# Designing a minibinder for a HicA-like toxin

The target is the HicA-like toxin of a bacterial HicAB toxin-antitoxin system.

Target sequence: MSGTKRKCKLVKAILTNCKHVSFEDMDKLLRAFGYEPKQPRGGSSHFVYRKKGAMPITIPFKRPFLKEVYVKQVIKLLKLEEFYEEECE

Starting binder: EVDELIDEFLDLFDEVVERVDDEGLLEAFMAKNMILMFYYENGEDDGAIEMIESLSEELYEVMQ

Co-folded model of the target and the binder:
């Protein structure tokens, strides 16, 4: 119950303002959906989020906000609009 | 080795994202990047290297 409520809060924030999503906001969302971050061994500024059975998601560590293309990719891949309609409304 | 190639590729990719305004083109690049990272993360080095080479060519062309 509390886990779904937290997901709904994180998803709502991202859906309502996809141009102002920080790396920390994205990290919280991906972890809430079961992804875990891993940095490539070469020390790149990118994090690869992995979840068993899912395609990896690469997110750069950038401030203050992530480029919209990364946010939109996550919205589409995780079907966040459908999730919100089905689970959060 | 593949780790260094991934590092260099991801830096190039981020530069393209910063410069290019074509949303549809960026979405296509994002999809290819995801497939590339799938190969890399699963230890499919030959597949990852092949995709690095082909996608880097596309990225350099866009940066002209």
């Amino acid at each position: 119950m509390s886990g779904t409520k937290r997901k709904c809060k994180l998803v709502k924030a991202i859906l309502t303002n996809c141009k102002h999503v920080s790396f920390e906001d994205m990290d919280k969302l991906l972890r809430a959906f079961g992804y875990e971050p891993k940095q490539p061994r070469g020390g790149s500024s990118h994090f690869v989020y992995r979840k068993k059975g899912a395609m990896p998601i690469t997110i750069p560590f950038k401030r203050p906000f992530l480029k919209e293309v990364y946010v939109k990719q996550v919205i589409k891949l995780l079907k966040l609009e459908e999730f919100y309609e089905e689970e959060c409304e | 080795e593949v780790d260094e190639l991934i590092d260099e590729f991801l830096d190039l990719f981020d530069e393209v994202v910063e410069r290019v305004d074509d949303e549809g083109l960026l979405e296509a690049f994002m999809a290819k990047n995801m497939i590339l990272m799938f190969y890399y993360e699963n230890g499919e080095d030959d597949g990852a290297i092949e995709m690095i080479e082909s996608l880097s060519e596309e990225l350099y062309e866009v940066m002209q």

All structures and binding effects here are computed estimates, not experimental measurements.

## D11H+A31L

What does D11H+A31L do to the starting baseline? The modelled interaction gets much weaker. Binder Asp11 only grazes target Ser44, and binder Ala31 has no consistent partner. The mutant cannot be placed reliably on the target, so contacts leave the drop unexplained.

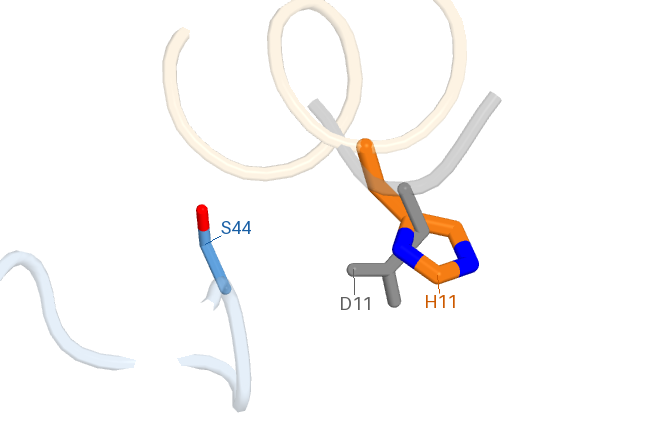
D11H beside target Ser44, with the old side chain gray, the new one orange and the target blue. Only one of the repeated predictions is pictured each time, with dashes for its possible hydrogen bonds; the text goes by what most predictions agree on, which may be fewer bonds.

## L10D+V17W+F38T

How does L10D+V17W+F38T fare? It is expected to be a weaker binder. In the baseline, binder Leu10 meets target His46, Val17 meets target Lys67, Val69 and Tyr70, and Phe38 meets target Met55 and Pro56. Polar or oversized replacements may spoil this packing, though the mutant's placement is uncertain.

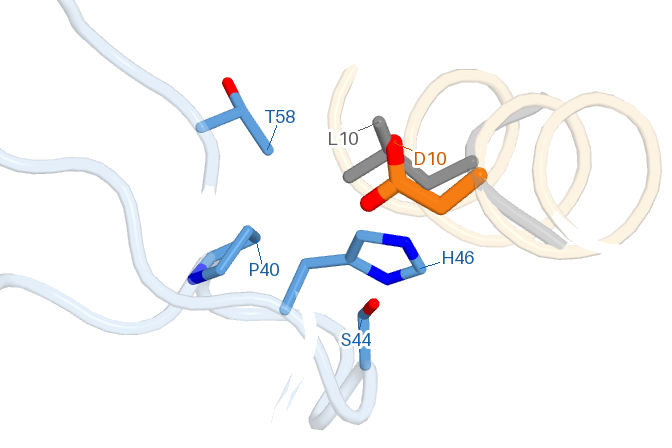
L10D overlaid on the baseline pose, with target Pro40, Ser44, His46 and Thr58.

## D3E+E18L

Does D3E+E18L help? No, the modelled interaction weakens. Binder Glu3 adds a salt bridge to target Arg41, but uncharged Leu18 gives up the one Glu18 makes with target Lys62. The lost pairing may be worth more than the new one.

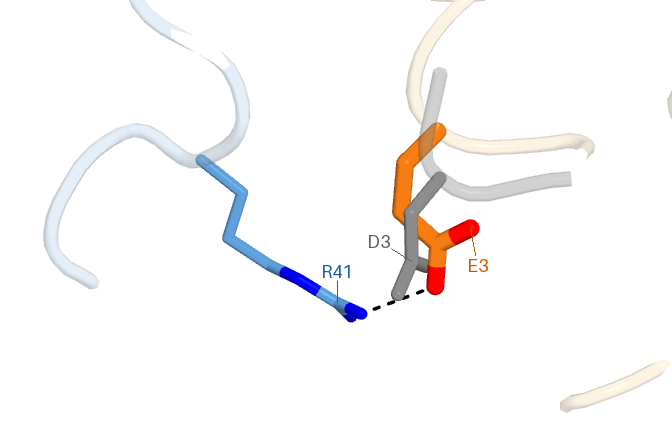
D3E beside target Arg41.

## M34F+M37Y

What about M34F+M37Y? A weaker binder is expected. Binder Phe34 keeps methionine's contacts with target Met55 and Leu77 and adds Gln73, while Tyr37 settles against target Thr58. But binder Phe38 loses its packing and Asp14 its salt bridge to target Lys62, suggesting that the rings displace other contacts.

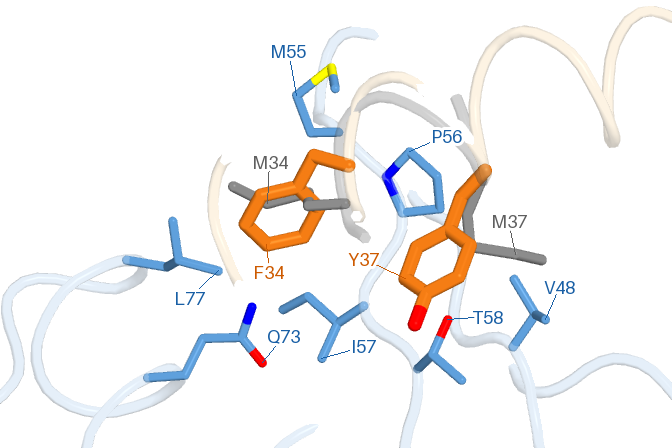
M34F+M37Y among target Met55, Thr58, Gln73 and Leu77.

## M30L+M34A+Y40W

What happens with M30L+M34A+Y40W? The modelled interaction gets much stronger, and this design becomes the baseline. Where binder Tyr40 only skims the surface, Trp40 lies against target Lys38, Pro40 and Val48. Binder Leu30 keeps methionine's contacts with the target helix at Val69, Tyr70 and Gln73, while Ala34 largely withdraws from target Met55 and Leu77.

On the binder's first helix, Ile6 and Asp7 now reach target Pro40. A broader ring at 40 and less bulk at 34 may seat the helices better, but no mutation can be credited alone.

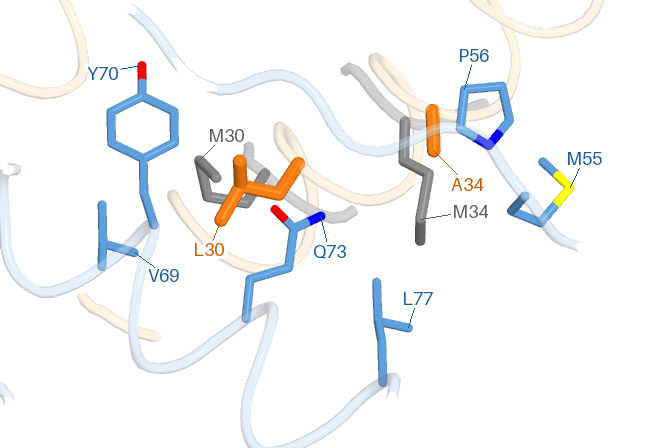
M30L+M34A with target Met55, Pro56, Val69, Tyr70, Gln73 and Leu77.

## A34M+M37T

Can A34M+M37T build on that? No, it is expected to be a much weaker binder. Binder Met34 regains target Met55 and Leu77, and Thr37, like Met37, touches target Val48 and Pro56. Yet binder Ile6 and Asp7 leave target Pro40, consistent with bulk at 34 holding the first helix away.

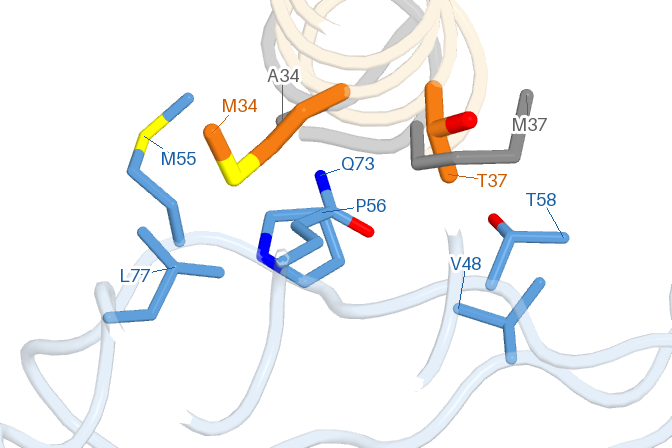
A34M+M37T with target Val48, Met55, Pro56 and Leu77.

## F38S+E41L

Where does F38S+E41L lead? To a stronger modelled interaction, so both mutations join the baseline. Binder Glu41 rests against target Arg50, whereas Leu41 also reaches target Lys38 and Pro56 and has a backbone hydrogen bond with Arg50. Leucine plausibly suits the long hydrocarbon stems of those charged residues. The smaller binder Ser38 keeps target Pro56, and Ala34 now meets target Met55.

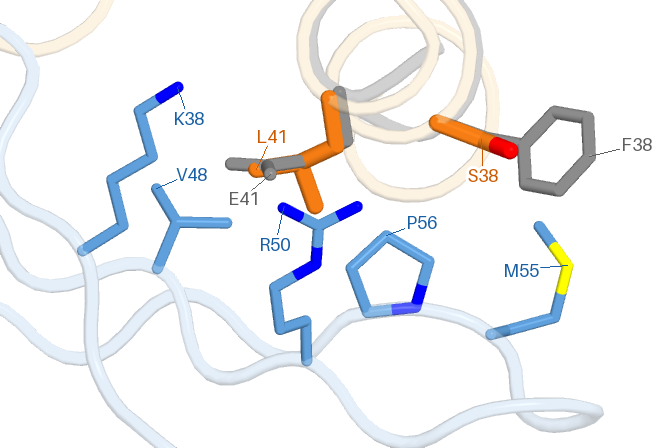
F38S+E41L with target Lys38, Val48, Arg50, Met55 and Pro56.

## D3E+D7K

Is D3E+D7K an improvement? The modelled interaction gets weaker. Binder Asp7 forms a salt bridge with target Arg41 and a hydrogen bond with Ser44, while Lys7 merely touches target Gly42 and Ser44. Binder Glu3 takes over the bridge, but Asp11 loses its hydrogen bonds to target His46. Positive charge probably fits poorly beside this basic loop.

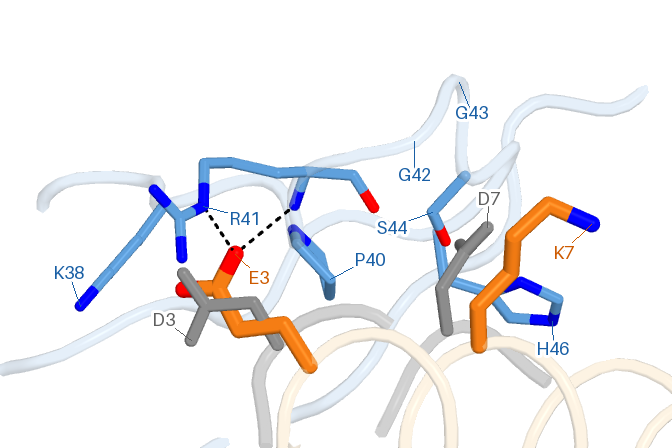
D3E+D7K near target Pro40, Arg41, Gly42, Ser44 and His46.

## L10K+L30F

How about L10K+L30F? This design is expected to bind much more weakly. Binder Phe30 touches the same residues as Leu30. Lys10 keeps leucine's contact with target His46 but loses Thr58, and binder Ile6 and Asp7 slip off target Pro40. Charge at a packing position, or crowding by the ring, could be responsible.

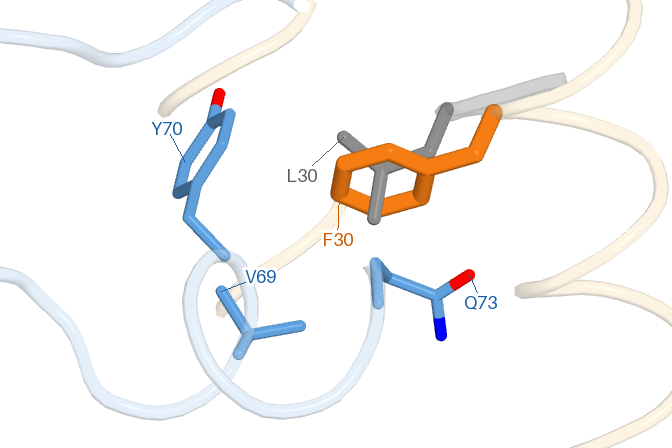
L30F against target Val69, Tyr70 and Gln73.

## D3S+E18D

What does D3S+E18D change? Predicted binding stays about the same, and the baseline stands. Binder Ser3 gains a hydrogen bond to the backbone of target Pro40. The binder's acids at 14 and 18 switch from target Lys62 to Lys67, perhaps an even trade.

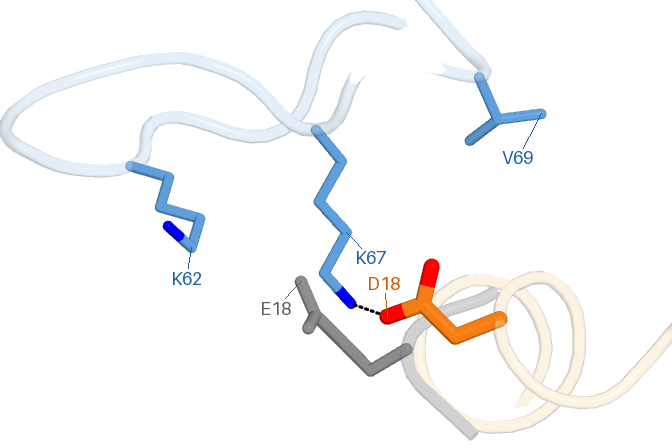
E18D with target Lys62, Lys67 and Val69.

## D7N+V17K+A34R

What comes of D7N+V17K+A34R? A much weaker modelled interaction, with no dependable bound structure. Binder Asn7 lacks the charge that pairs with target Arg41, while Lys17 and Arg34 replace small nonpolar residues facing target Lys67 and Met55, respectively. Repulsion and crowding are plausible causes.

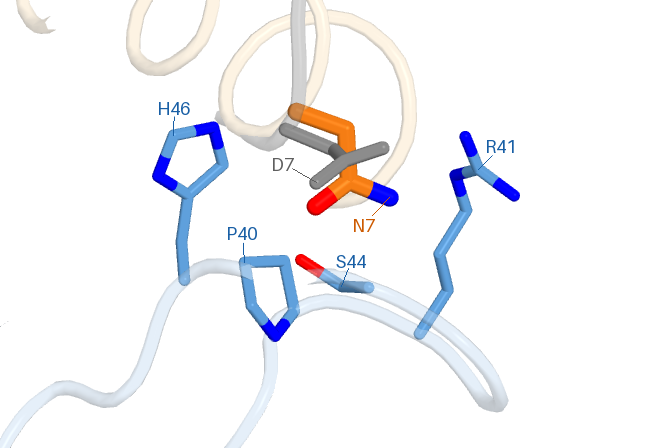
D7N overlaid on the baseline pose, with target Pro40, Arg41, Ser44 and His46.

## E18R+L41E

Does E18R+L41E pay off? It is expected to be a weaker binder. Binder Arg18 puts a positive charge beside target Lys62, and the salt bridges from positions 14 and 18 disappear. Binder Glu41 pairs with target Arg50 but gives up leucine's contacts with target Lys38 and Pro56. The new bridge apparently cannot cover these losses.

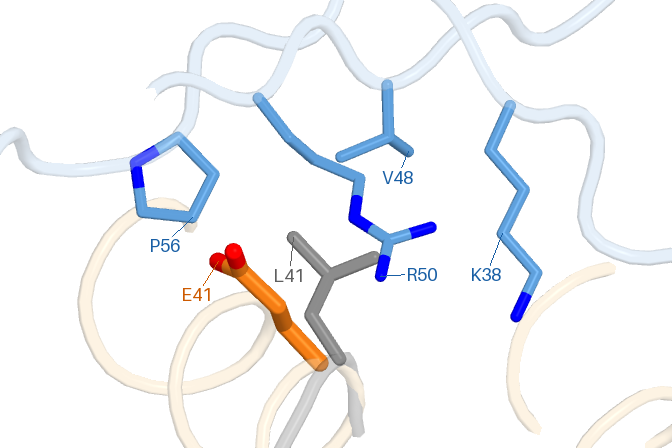
L41E with target Lys38, Val48, Arg50 and Pro56.

## D7L+A34Y

How does D7L+A34Y compare? The modelled interaction weakens. Binder Tyr34 reaches well beyond alanine, spanning target Met55 through Thr58 plus Gln73 and Leu77. However, binder Leu7 cannot make aspartate's polar bonds to target Arg41 and Ser44, and Asp11 loses its hydrogen bonds to target His46. Those losses seem to outweigh the added packing.

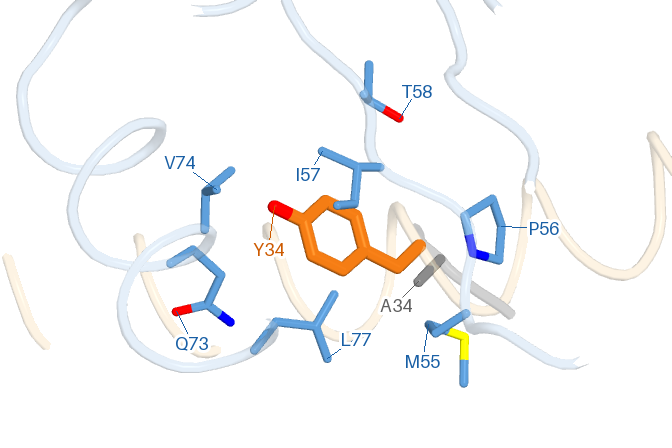
A34Y with target Met55 through Thr58, Gln73 and Leu77.

## D3Y+M37L

And D3Y+M37L? Weaker binding is predicted. Binder Tyr3 gains contact with target Arg41, and Leu37 retains methionine's partners, target Val48 and Pro56. The cost may lie elsewhere, as binder Asp7 leaves target Pro40 and Asp14 loses target Pro60 and Lys62.

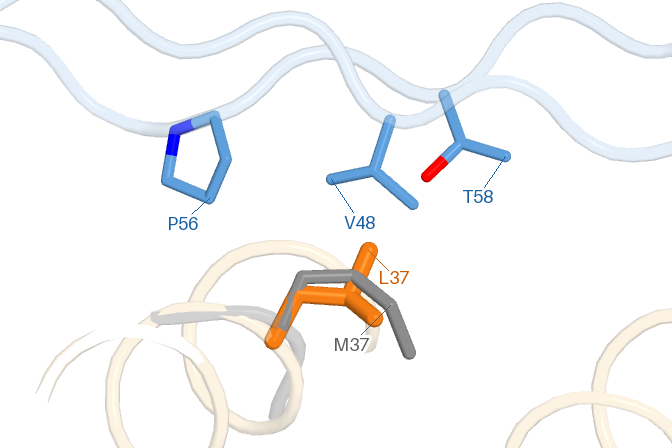
M37L with target Val48, Pro56 and Thr58.

## A34T+W40A

What is the effect of A34T+W40A? The modelled interaction gets much weaker. Binder Thr34 adds a hydrogen bond to target Gln73, but Ala40 loses tryptophan's hold on target Lys38, Pro40 and Val48. Binder Ile6 and Asp7 also leave target Pro40. The missing ring is a likely cause, though threonine may contribute.

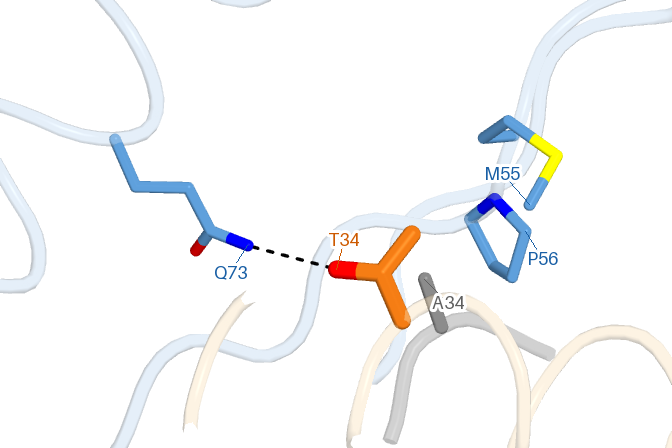
A34T with target Met55, Pro56 and Gln73.

## D3I+E18Y

What does D3I+E18Y bring? It is expected to be a much weaker binder. Binder Ile3 gains packing against target Pro40 and Arg41, and Tyr18 lies along target Lys62 and Lys67. Glutamate's salt bridge is gone, however, suggesting that touching these lysines is no substitute for matching their charge.

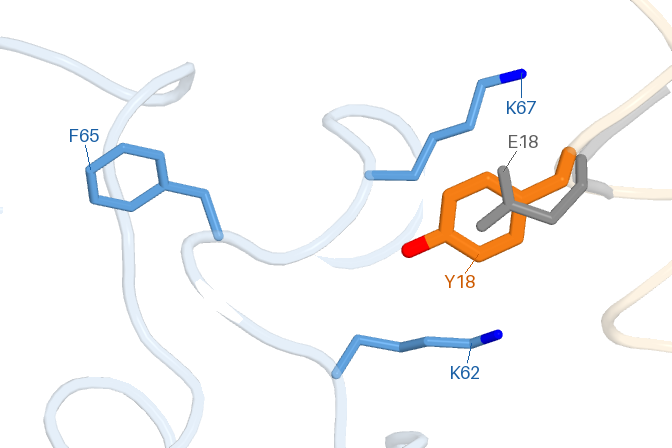
E18Y with target Lys62, Phe65 and Lys67.

## What this target wants

The best design carries M30L+M34A+F38S+Y40W+E41L and is expected to be a much stronger binder than the start, with a confidently predicted interface.

Final binder: EVDELIDEFLDLFDEVVERVDDEGLLEAFLAKNAILMSYWLNGEDDGAIEMIESLSEELYEVMQ

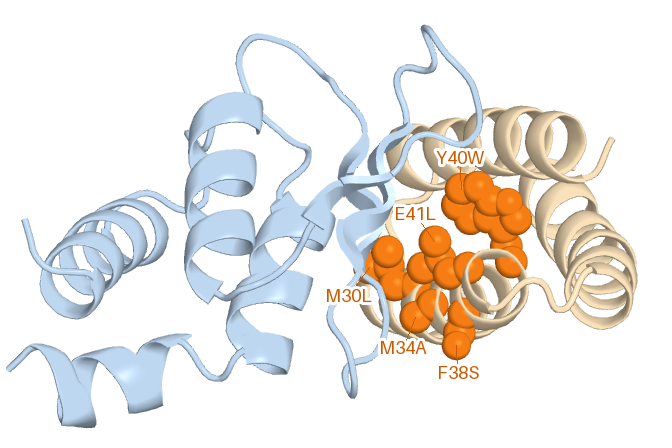
The final complex, with the target pale blue, the binder pale orange and mutated side chains as orange spheres.

Because mutations come in groups, preferences at single positions are inferences. On the binder's first helix, the predictions favor acids: Asp7 for target Arg41 and Ser44, Asp11 for target His46, and Asp14 and Glu18 for target Lys62. Aspartate also appears acceptable at 18. Between these, nonpolar Ile6, Leu10 and Val17 cover target Pro40, His46 and Tyr70, respectively.

On the second helix, they favor hydrophobic side chains sized to fit: a broad Trp40 against target Lys38, Pro40 and Val48, Leu41 along target Lys38 and Arg50, Met37 over target Val48 and Pro56, and Leu30 against the target helix. Small residues at binder positions 34 and 38 seem to leave room for that fit.

The predictions argue against positive charge at binder positions 7, 10, 17 and 18, removing the acid at 7 or 18, enlarging Ala34 and shrinking Trp40. Judge each new contact by the whole interface, since a local gain often comes with a loss on the other helix.